A tryptophan stands out in this site: a broad, flat, greasy side chain on a strand, with charged and polar residues not far away. It belongs to a bacterial restriction endonuclease domain-containing protein, our target, and the sequence shown may be one domain of it. The binder is a 63-residue miniprotein that lays two helices across the site.

Target sequence: MPEDEKALREKLLYMDPFDFELHVMNFFKECGLPAWVTKRSNDHGIDGFAKHPEGLIIVQCKRYTENPIGPGVVREFKGVLEENEVWRGYIVTTSYFTDGAKDSASKNRKIFLKDIESLTKWHYEGFSA

Starting binder sequence: MSRKEIKRIINQNFDKGFALREKAEEIAAKDGKFDEEAKYLQRKADELFDYAFELLEYLIDNN

Here is the predicted structure of the unmutated complex.
Amino acid sequence: MPEDEKALREKLLYMDPFDFELHVMNFFKECGLPAWVTKRSNDHGIDGFAKHPEGLIIVQCKRYTENPIGPGVVREFKGVLEENEVWRGYIVTTSYFTDGAKDSASKNRKIFLKDIESLTKWHYEGFSA
Amino acid sequence: MSRKEIKRIINQNFDKGFALREKAEEIAAKDGKFDEEAKYLQRKADELFDYAFELLEYLIDNN
């Protein structure tokens, strides 16, 4: 693994949680989508919004050091996406998704799972929603 | 208020909020980040986002 990529992964892993949310939402802003990081905690795990011509994008950020993201997190997020004005939902993590989480998400066209590998690709190659 | 009306208000508040924030950023780029009008528009945008988010939560909780 290149030395600069190792540094990036460590930075993402140990960022303050709010700074991680800002980092993630800046990818949406840099591709031209207006974006807002939520200013309060909520029971639905929504950390940010972006506006796409097709509809609202919601984003959940999970900055973990060890544990992969399981299907329970995905299942709860699906409930949020049942509202028609929500076009897409992203679950973004510094960790990885279990096969169960990927399975759960594959049944919903609106859910996009983004792990640490996705975050490094966005950094080096750019992001498009 | 109907769910259809709530959804329309959510969209309107997000759209207006982002427009105000874009204008605030333009003013800050020209006149400095401490400009009073830029700060006011940013706070106004945040209020619109907060209300839109509150309405979205209501729809989720009352599905």

The tryptophan is the target's Trp36. In the starting model, the binder's Phe18, Phe49 and Phe53 all pack against it. Around this greasy center sit charges: the target's Lys29, Lys39, Arg40 and Lys51 on one side of the ledger, Glu82, Glu83 and Glu85 on the other. Each round tries one or two substitutions on the best design so far, and only a predicted improvement is carried forward. Structures and outcomes alike are computed, not measured, so experiments might tell a different story.

Problem: Two helix residues change together: asparagine in place of Lys7 and aspartate in place of Glu57. Lys7 only grazes the target's Glu83, Asn84 and Glu85, while Glu57 forms a salt bridge with Arg40 and packs on His44. Does this pair cost us anything in binding to the target?

Solution: Yes, a large share of the predicted binding is lost, and both substitutions are dropped. The model settles on no reliable arrangement, so new contacts can't be read. Aspartate keeps the charge of Glu57 but is shorter, and asparagine gives up the charge of Lys7; either could plausibly hurt, and this round can't separate them.

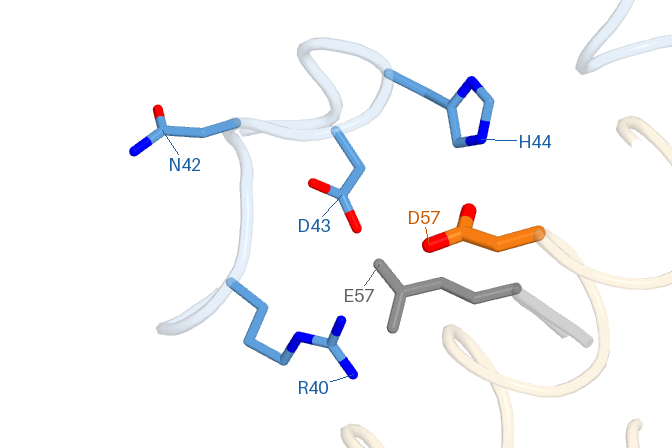
Close-up of aspartate in place of Glu57, near the target's Arg40, Asn42, Asp43 and His44, with the old side chain gray, the new one orange and the target's residues blue. The close-ups each come from a single predicted structure, whose polar contacts are dashed; a bond that most other predictions lack is treated as absent in the text.

Problem: Phe34 sits in the loop between the helices and has no steady contact with the target. How is the thermodynamic favourability of binding affected by aspartate in its place?

Solution: It is predicted to go down, so Phe34 stays. Asp34 finds no steady target contact either, which means the interface doesn't explain the result.

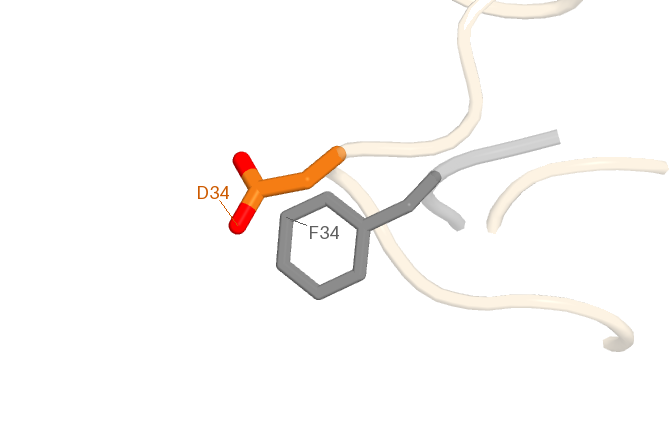
Close-up of aspartate in place of Phe34, where no target residue is close enough to be drawn.

Problem: Phe53, on the second helix, packs on the target's Trp36, Thr38, Arg40, Asn42, Ile46 and Phe49. What's the effect of aspartate in place of Phe53 on binding to the target?

Solution: Negative, and strongly so by the model's reckoning; Phe53 is kept. The predicted pose is no longer trustworthy. Probably a small, charged side chain can't stand in for a large greasy one among these neighbors.

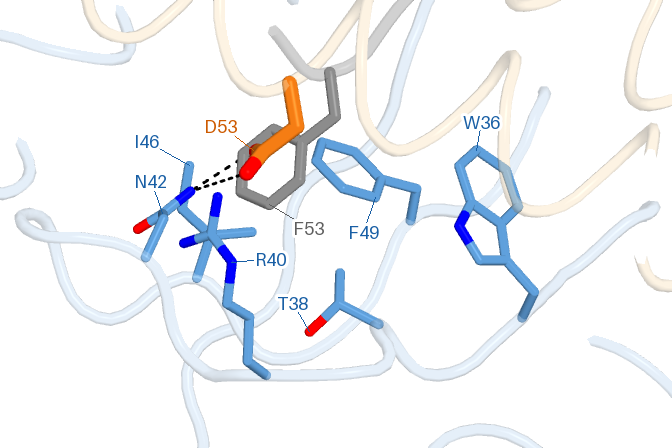
Close-up of aspartate in place of Phe53, near the target's Trp36, Thr38, Arg40, Asn42, Ile46 and Phe49.

Problem: Glutamine replaces Arg3, which forms a salt bridge with the target's Glu83, and leucine replaces Glu57, which pairs with Arg40 and packs on His44. I hope you don't mind my asking, but does this combination reduce how well the binder holds onto the target?

Solution: Yes, the predicted hold is reduced, and neither change is kept. Gln3 makes no steady contact, while Leu57 still packs on His44. Two charge pairs vanish at once, a likely source of the loss, though the round can't say which matters more.

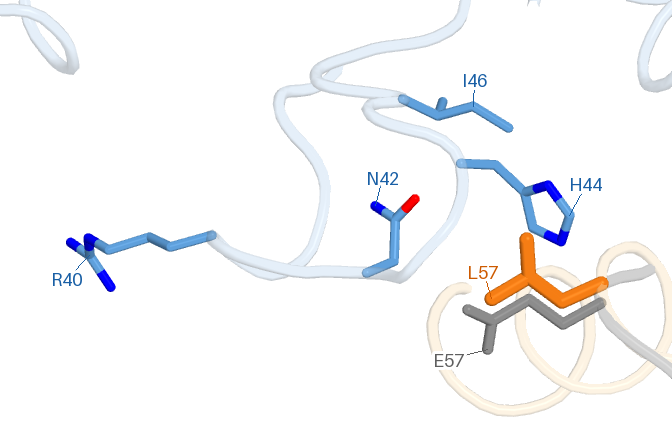
Close-up of leucine in place of Glu57, near the target's Arg40, Asn42, His44 and Ile46.

Problem: Now the charges are reversed at two positions: glutamate in place of Lys7, beside the target's Glu83, Asn84 and Glu85, and arginine in place of Glu57, the partner of Arg40. Does this variant bind the target less well than the best design so far?

Solution: Yes, far less well, the model predicts, so both are discarded. Arg57 finds a new salt bridge with the target's Asp43 and still packs on His44, and the binder's Asp50 pairs with Arg40. But Glu7 now lies close to Glu83 and Glu85, and Phe18 loses Pro34 and Ala35. Repulsion between like charges at position 7 may contribute, though the two swaps aren't tested apart.

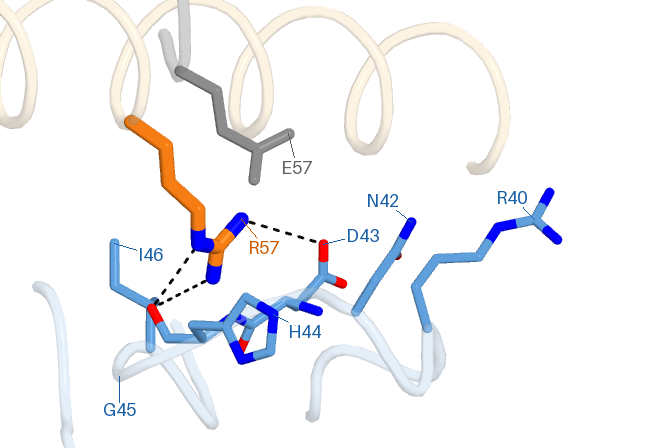
Close-up of arginine in place of Glu57, near the target's Arg40, Asn42, Asp43, His44, Gly45 and Ile46.

Problem: Arginine replaces Lys7, which only brushes Glu83, Asn84 and Glu85, and glutamate replaces Asp50, which has just a glancing contact with Trp36. Does this pair cost us anything in binding to the target?

Solution: No, it gains binding, by a large predicted margin, and both substitutions are carried forward. Arg7 forms a salt bridge with Glu83 and packs on Glu85; Glu50 packs on Trp36 and pairs with Arg40. Glu57 loses its packing on His44. Each new side chain keeps its charge and is larger, which may let it engage more fully, but the credit can't be divided.

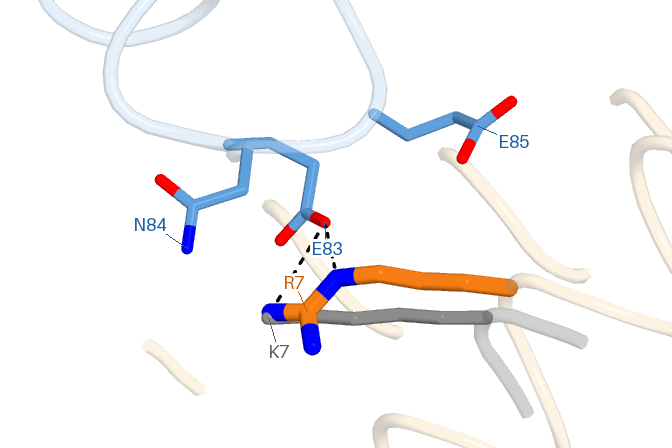
Close-up of arginine in place of Lys7, near the target's Glu83, Asn84 and Glu85.

Problem: Ile60, near the end of the second helix, packs on the target's His44 and Val80. How is the thermodynamic favourability of binding affected by valine in place of Ile60?

Solution: It goes down in the prediction, and Ile60 remains. Val60 touches the same two residues, Arg7 gains a hydrogen bond to the backbone of Glu83, and Glu57 packs on His44 again. These contacts don't account for the loss; valine's smaller size may simply fill the space less well.

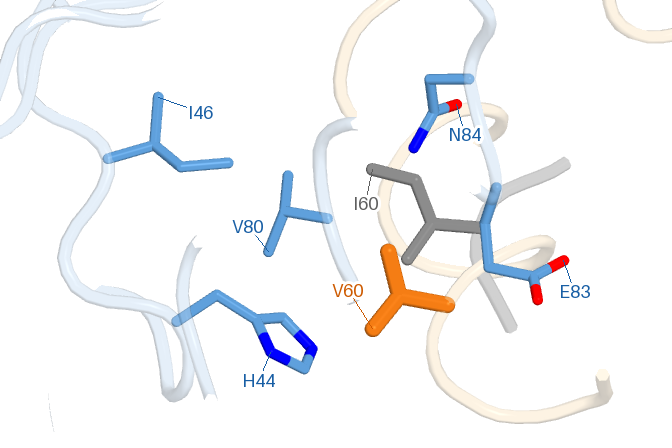
Close-up of valine in place of Ile60, near the target's His44, Ile46, Val80, Glu83 and Asn84.

Problem: Asn11, on the first helix, hydrogen-bonds to the target's Glu85. What's the effect of tyrosine in place of Asn11 on binding to the target?

Solution: Negative, with a large predicted loss, so Asn11 stays. No dependable pose emerges. The likeliest reason is bulk: a large ring arrives where a small polar side chain sat.

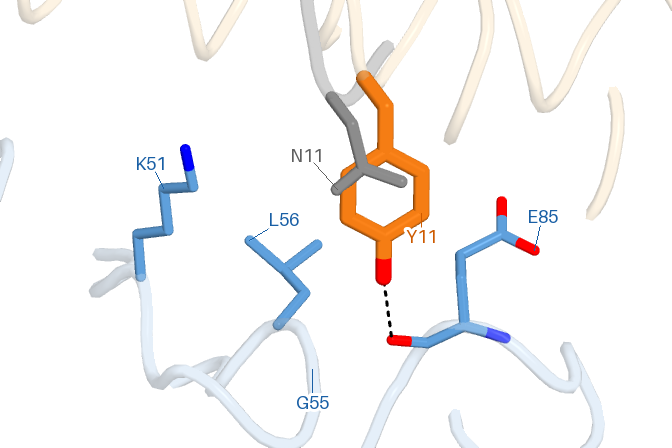
Close-up of tyrosine in place of Asn11, near the target's Lys51, Gly55, Leu56 and Glu85.

Problem: Position 60 is tried again, this time with a much larger side chain. Ile60 still packs on His44 and Val80. I hope you don't mind my asking, but does tyrosine in place of Ile60 reduce how well the binder holds onto the target?

Solution: Yes, the hold is much reduced, according to the model, and Ile60 is kept. Tyr60 packs on His44 and Gly79 instead, and the whole pose shifts. Phe18 loses Ala35, and Arg21 loses its hydrogen bond to that residue's backbone. Tyrosine is probably too big here.

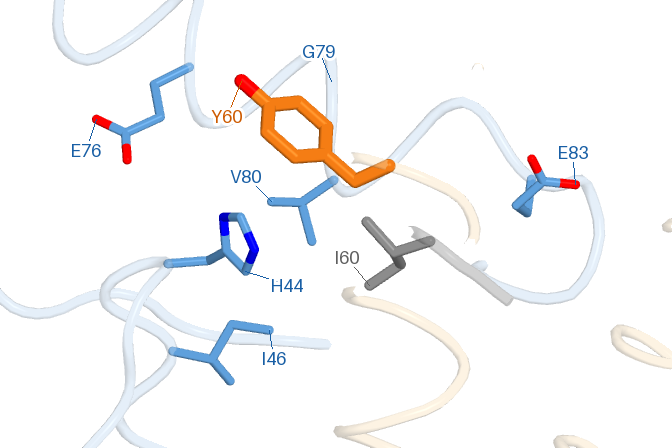
Close-up of tyrosine in place of Ile60, near the target's His44, Ile46, Glu76, Gly79, Val80 and Glu83.

Problem: Arg21, on the first helix, hydrogen-bonds to the backbone of the target's Ala35, yet its positive charge lies close to the target's Lys29. Does the variant with glutamine in place of Arg21 bind the target less well than the best design so far?

Solution: No, it is predicted to bind better, and Gln21 is carried forward. It keeps the hydrogen bond to Ala35's backbone. Nearby, Glu25 now pairs with Lys29 and Asp46 hydrogen-bonds to Trp36, although Phe53 no longer packs on Trp36. Removing a like charge beside Lys29 is a reasonable explanation.

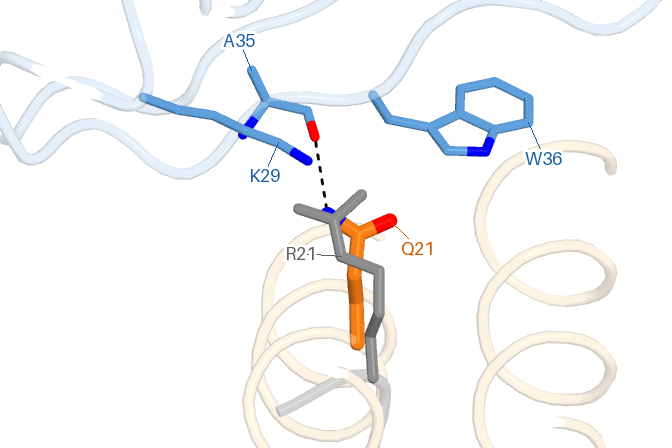
Close-up of glutamine in place of Arg21, near the target's Lys29, Ala35 and Trp36.

Problem: Alanine replaces Arg7, which pairs with Glu83 and packs on Glu85, while methionine replaces Phe14, which packs on the target's Phe49 and Leu56. Does this pair cost us anything in binding to the target?

Solution: Yes, much of the predicted binding is lost, and both are rejected. Ala7 still packs on Glu85 but has no charge to offer Glu83. Met14 keeps Phe49 and loses Leu56. The missing salt bridge and the missing ring may both matter; the round doesn't isolate either.

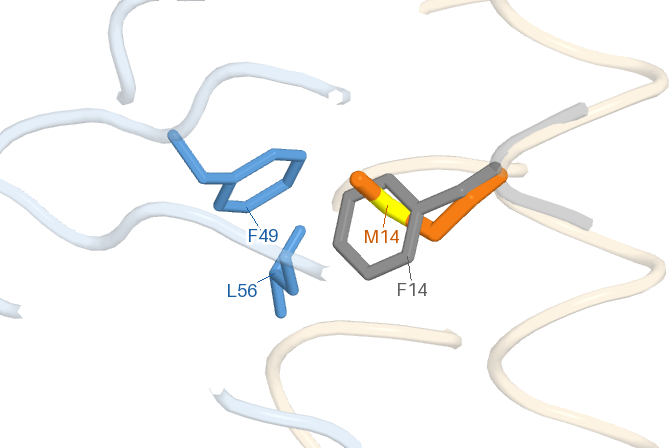
Close-up of methionine in place of Phe14, near the target's Phe49 and Leu56.

Problem: Tyrosine replaces Phe14, which packs on Phe49 and Leu56, and arginine replaces Leu59, which packs on Glu83. How is the thermodynamic favourability of binding affected by the two together?

Solution: It goes down sharply in the prediction, so Phe14 and Leu59 return. Tyr14 keeps both its contacts, and Arg59 hydrogen-bonds to the backbone of Glu83. Those contacts don't explain so large a drop. Perhaps the added polarity is unwelcome at one or both positions.

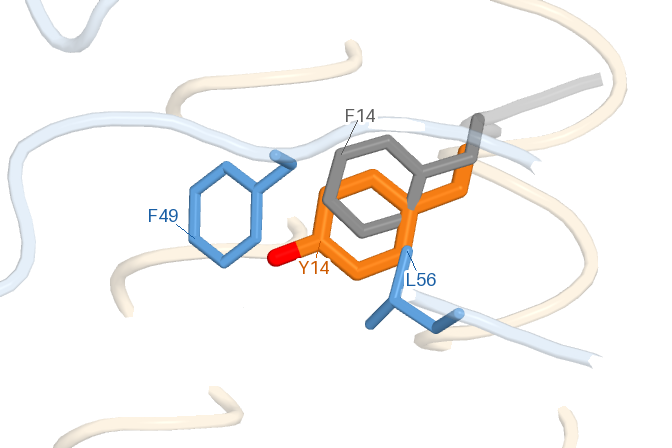
Close-up of tyrosine in place of Phe14, near the target's Phe49 and Leu56.

Problem: Phe18, on the first helix, packs on the target's Pro34, Ala35, Trp36 and Lys51. What's the effect of methionine in place of Phe18 on binding to the target?

Solution: Negative, and heavily so as modelled; Phe18 stays. Met18 keeps Pro34, Ala35 and Trp36 but loses Lys51. Phe14 gains packing on Trp36, and Asp46 trades its hydrogen bond there for a salt bridge with Lys39, without rescuing the design. Methionine is greasy too, so the lost aromatic ring is the likely culprit.

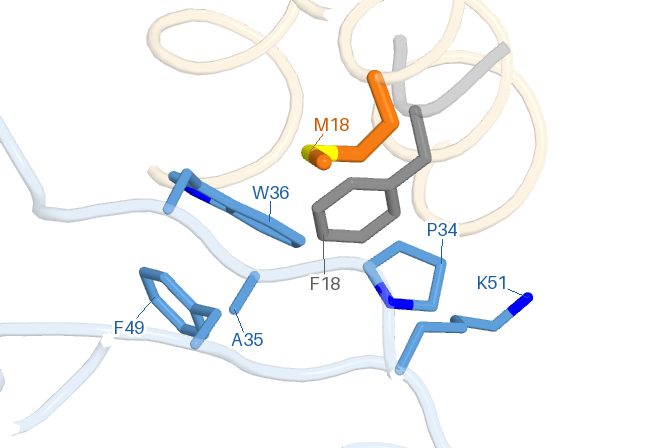
Close-up of methionine in place of Phe18, near the target's Pro34, Ala35, Trp36, Phe49 and Lys51.

Problem: Phe53 now packs on Thr38, Arg40, Asn42, Ile46 and the target's Phe49. I hope you don't mind my asking, but does leucine in place of Phe53 reduce how well the binder holds onto the target?

Solution: No, the predicted hold is essentially unaffected; with no gain, Phe53 is kept. Leu53 retains Thr38, Arg40 and Phe49, and Phe18 adds packing on Phe49. Leucine is smaller but still greasy, which may be enough here.

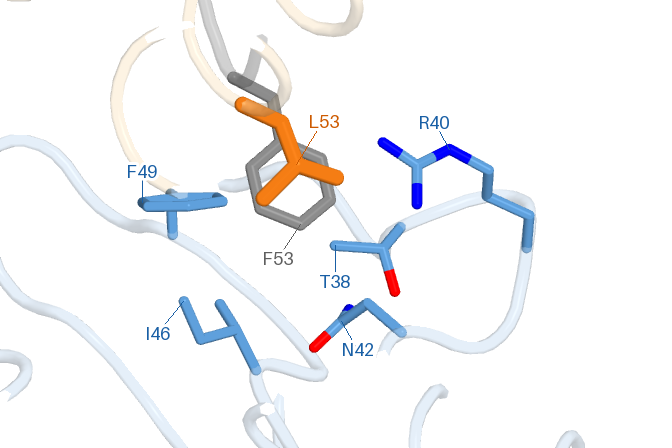
Close-up of leucine in place of Phe53, near the target's Thr38, Arg40, Asn42, Ile46 and Phe49.

Problem: The same leucine in place of Phe53 is joined by leucine in place of Glu57, which pairs with Arg40 and packs on His44. Does this double variant bind the target less well than the best design so far?

Solution: No, about as well, the model predicts, and again nothing is carried forward. Leu53 packs on Thr38 and Phe49; Leu57 packs on Asn42 and His44. That greasy packing may make up for the lost salt bridge.

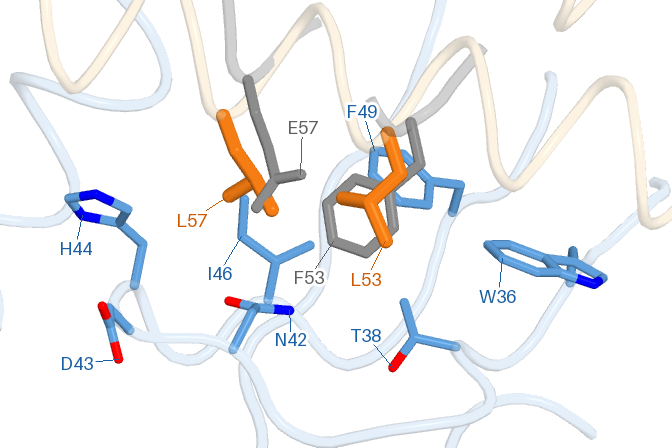
Close-up of leucines in place of Phe53 and Glu57, near the target's Trp36, Thr38, Asn42, Asp43, His44, Ile46 and Phe49.

Problem: Phe18 packs on Pro34, Ala35, Trp36 and Lys51. Does tyrosine in its place, which keeps the ring and adds a hydroxyl, cost us anything in binding to the target?

Solution: Yes, some predicted binding is lost, and Phe18 stays. Tyr18 packs on Pro34, Lys51 and Pro53 and hydrogen-bonds to the backbone of Lys51, but gives up Ala35 and Trp36. The pose shifts, and Phe14 loses Phe49 and Leu56. The extra polar group probably suits this greasy spot poorly.

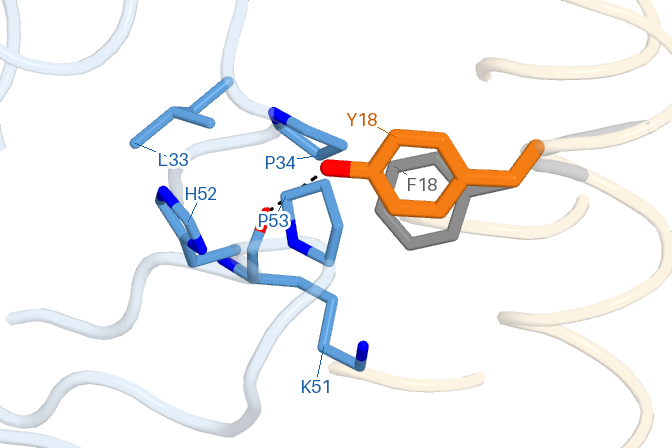
Close-up of tyrosine in place of Phe18, with the old binder laid onto the new pose, near the target's Leu33, Pro34, Lys51, His52 and Pro53.

The overall best is therefore the starting binder with Arg7, Gln21 and Glu50, predicted to bind far better than the start.

Best binder sequence: MSRKEIRRIINQNFDKGFALQEKAEEIAAKDGKFDEEAKYLQRKADELFEYAFELLEYLIDNN

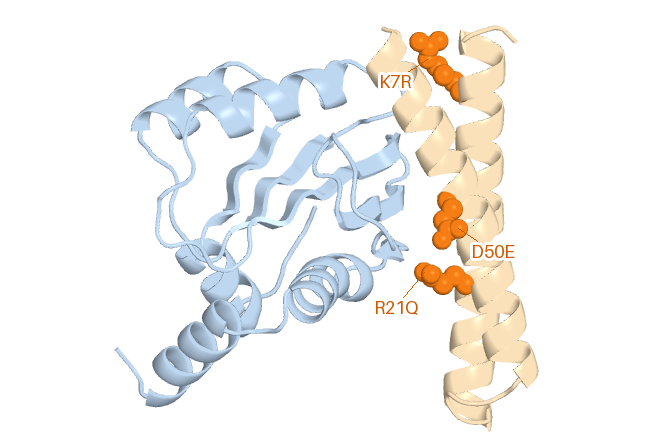
The whole final complex, target pale blue and binder pale orange, with the side chains that differ from the start as orange spheres.

What does this target want from a binder? The predictions favor a greasy core edged with well-matched charges. Position 18 wants phenylalanine, beside Pro34, Ala35 and Trp36: methionine and tyrosine both lose there. Position 14 probably wants it too, though its variants were only tested alongside other changes. Position 53 needs something greasy, phenylalanine or leucine, and not aspartate. Position 60 favors isoleucine over smaller valine and, more clearly, over bulky tyrosine.

At the edges, position 7 faces the target's acidic Glu83 and Glu85, and a long, positive arginine looks best, with the caution that every test there came paired. Glu50, which arrived with Arg7, packs on Trp36. Position 21, close to Lys29, favors neutral glutamine over arginine, and Asn11 shouldn't give way to tyrosine. Position 57 is less settled: glutamate pairs with Arg40, yet leucine is tolerated alongside Leu53. Above all, avoid placing like charges together, putting charge into the greasy core, or crowding a snug position with a large ring.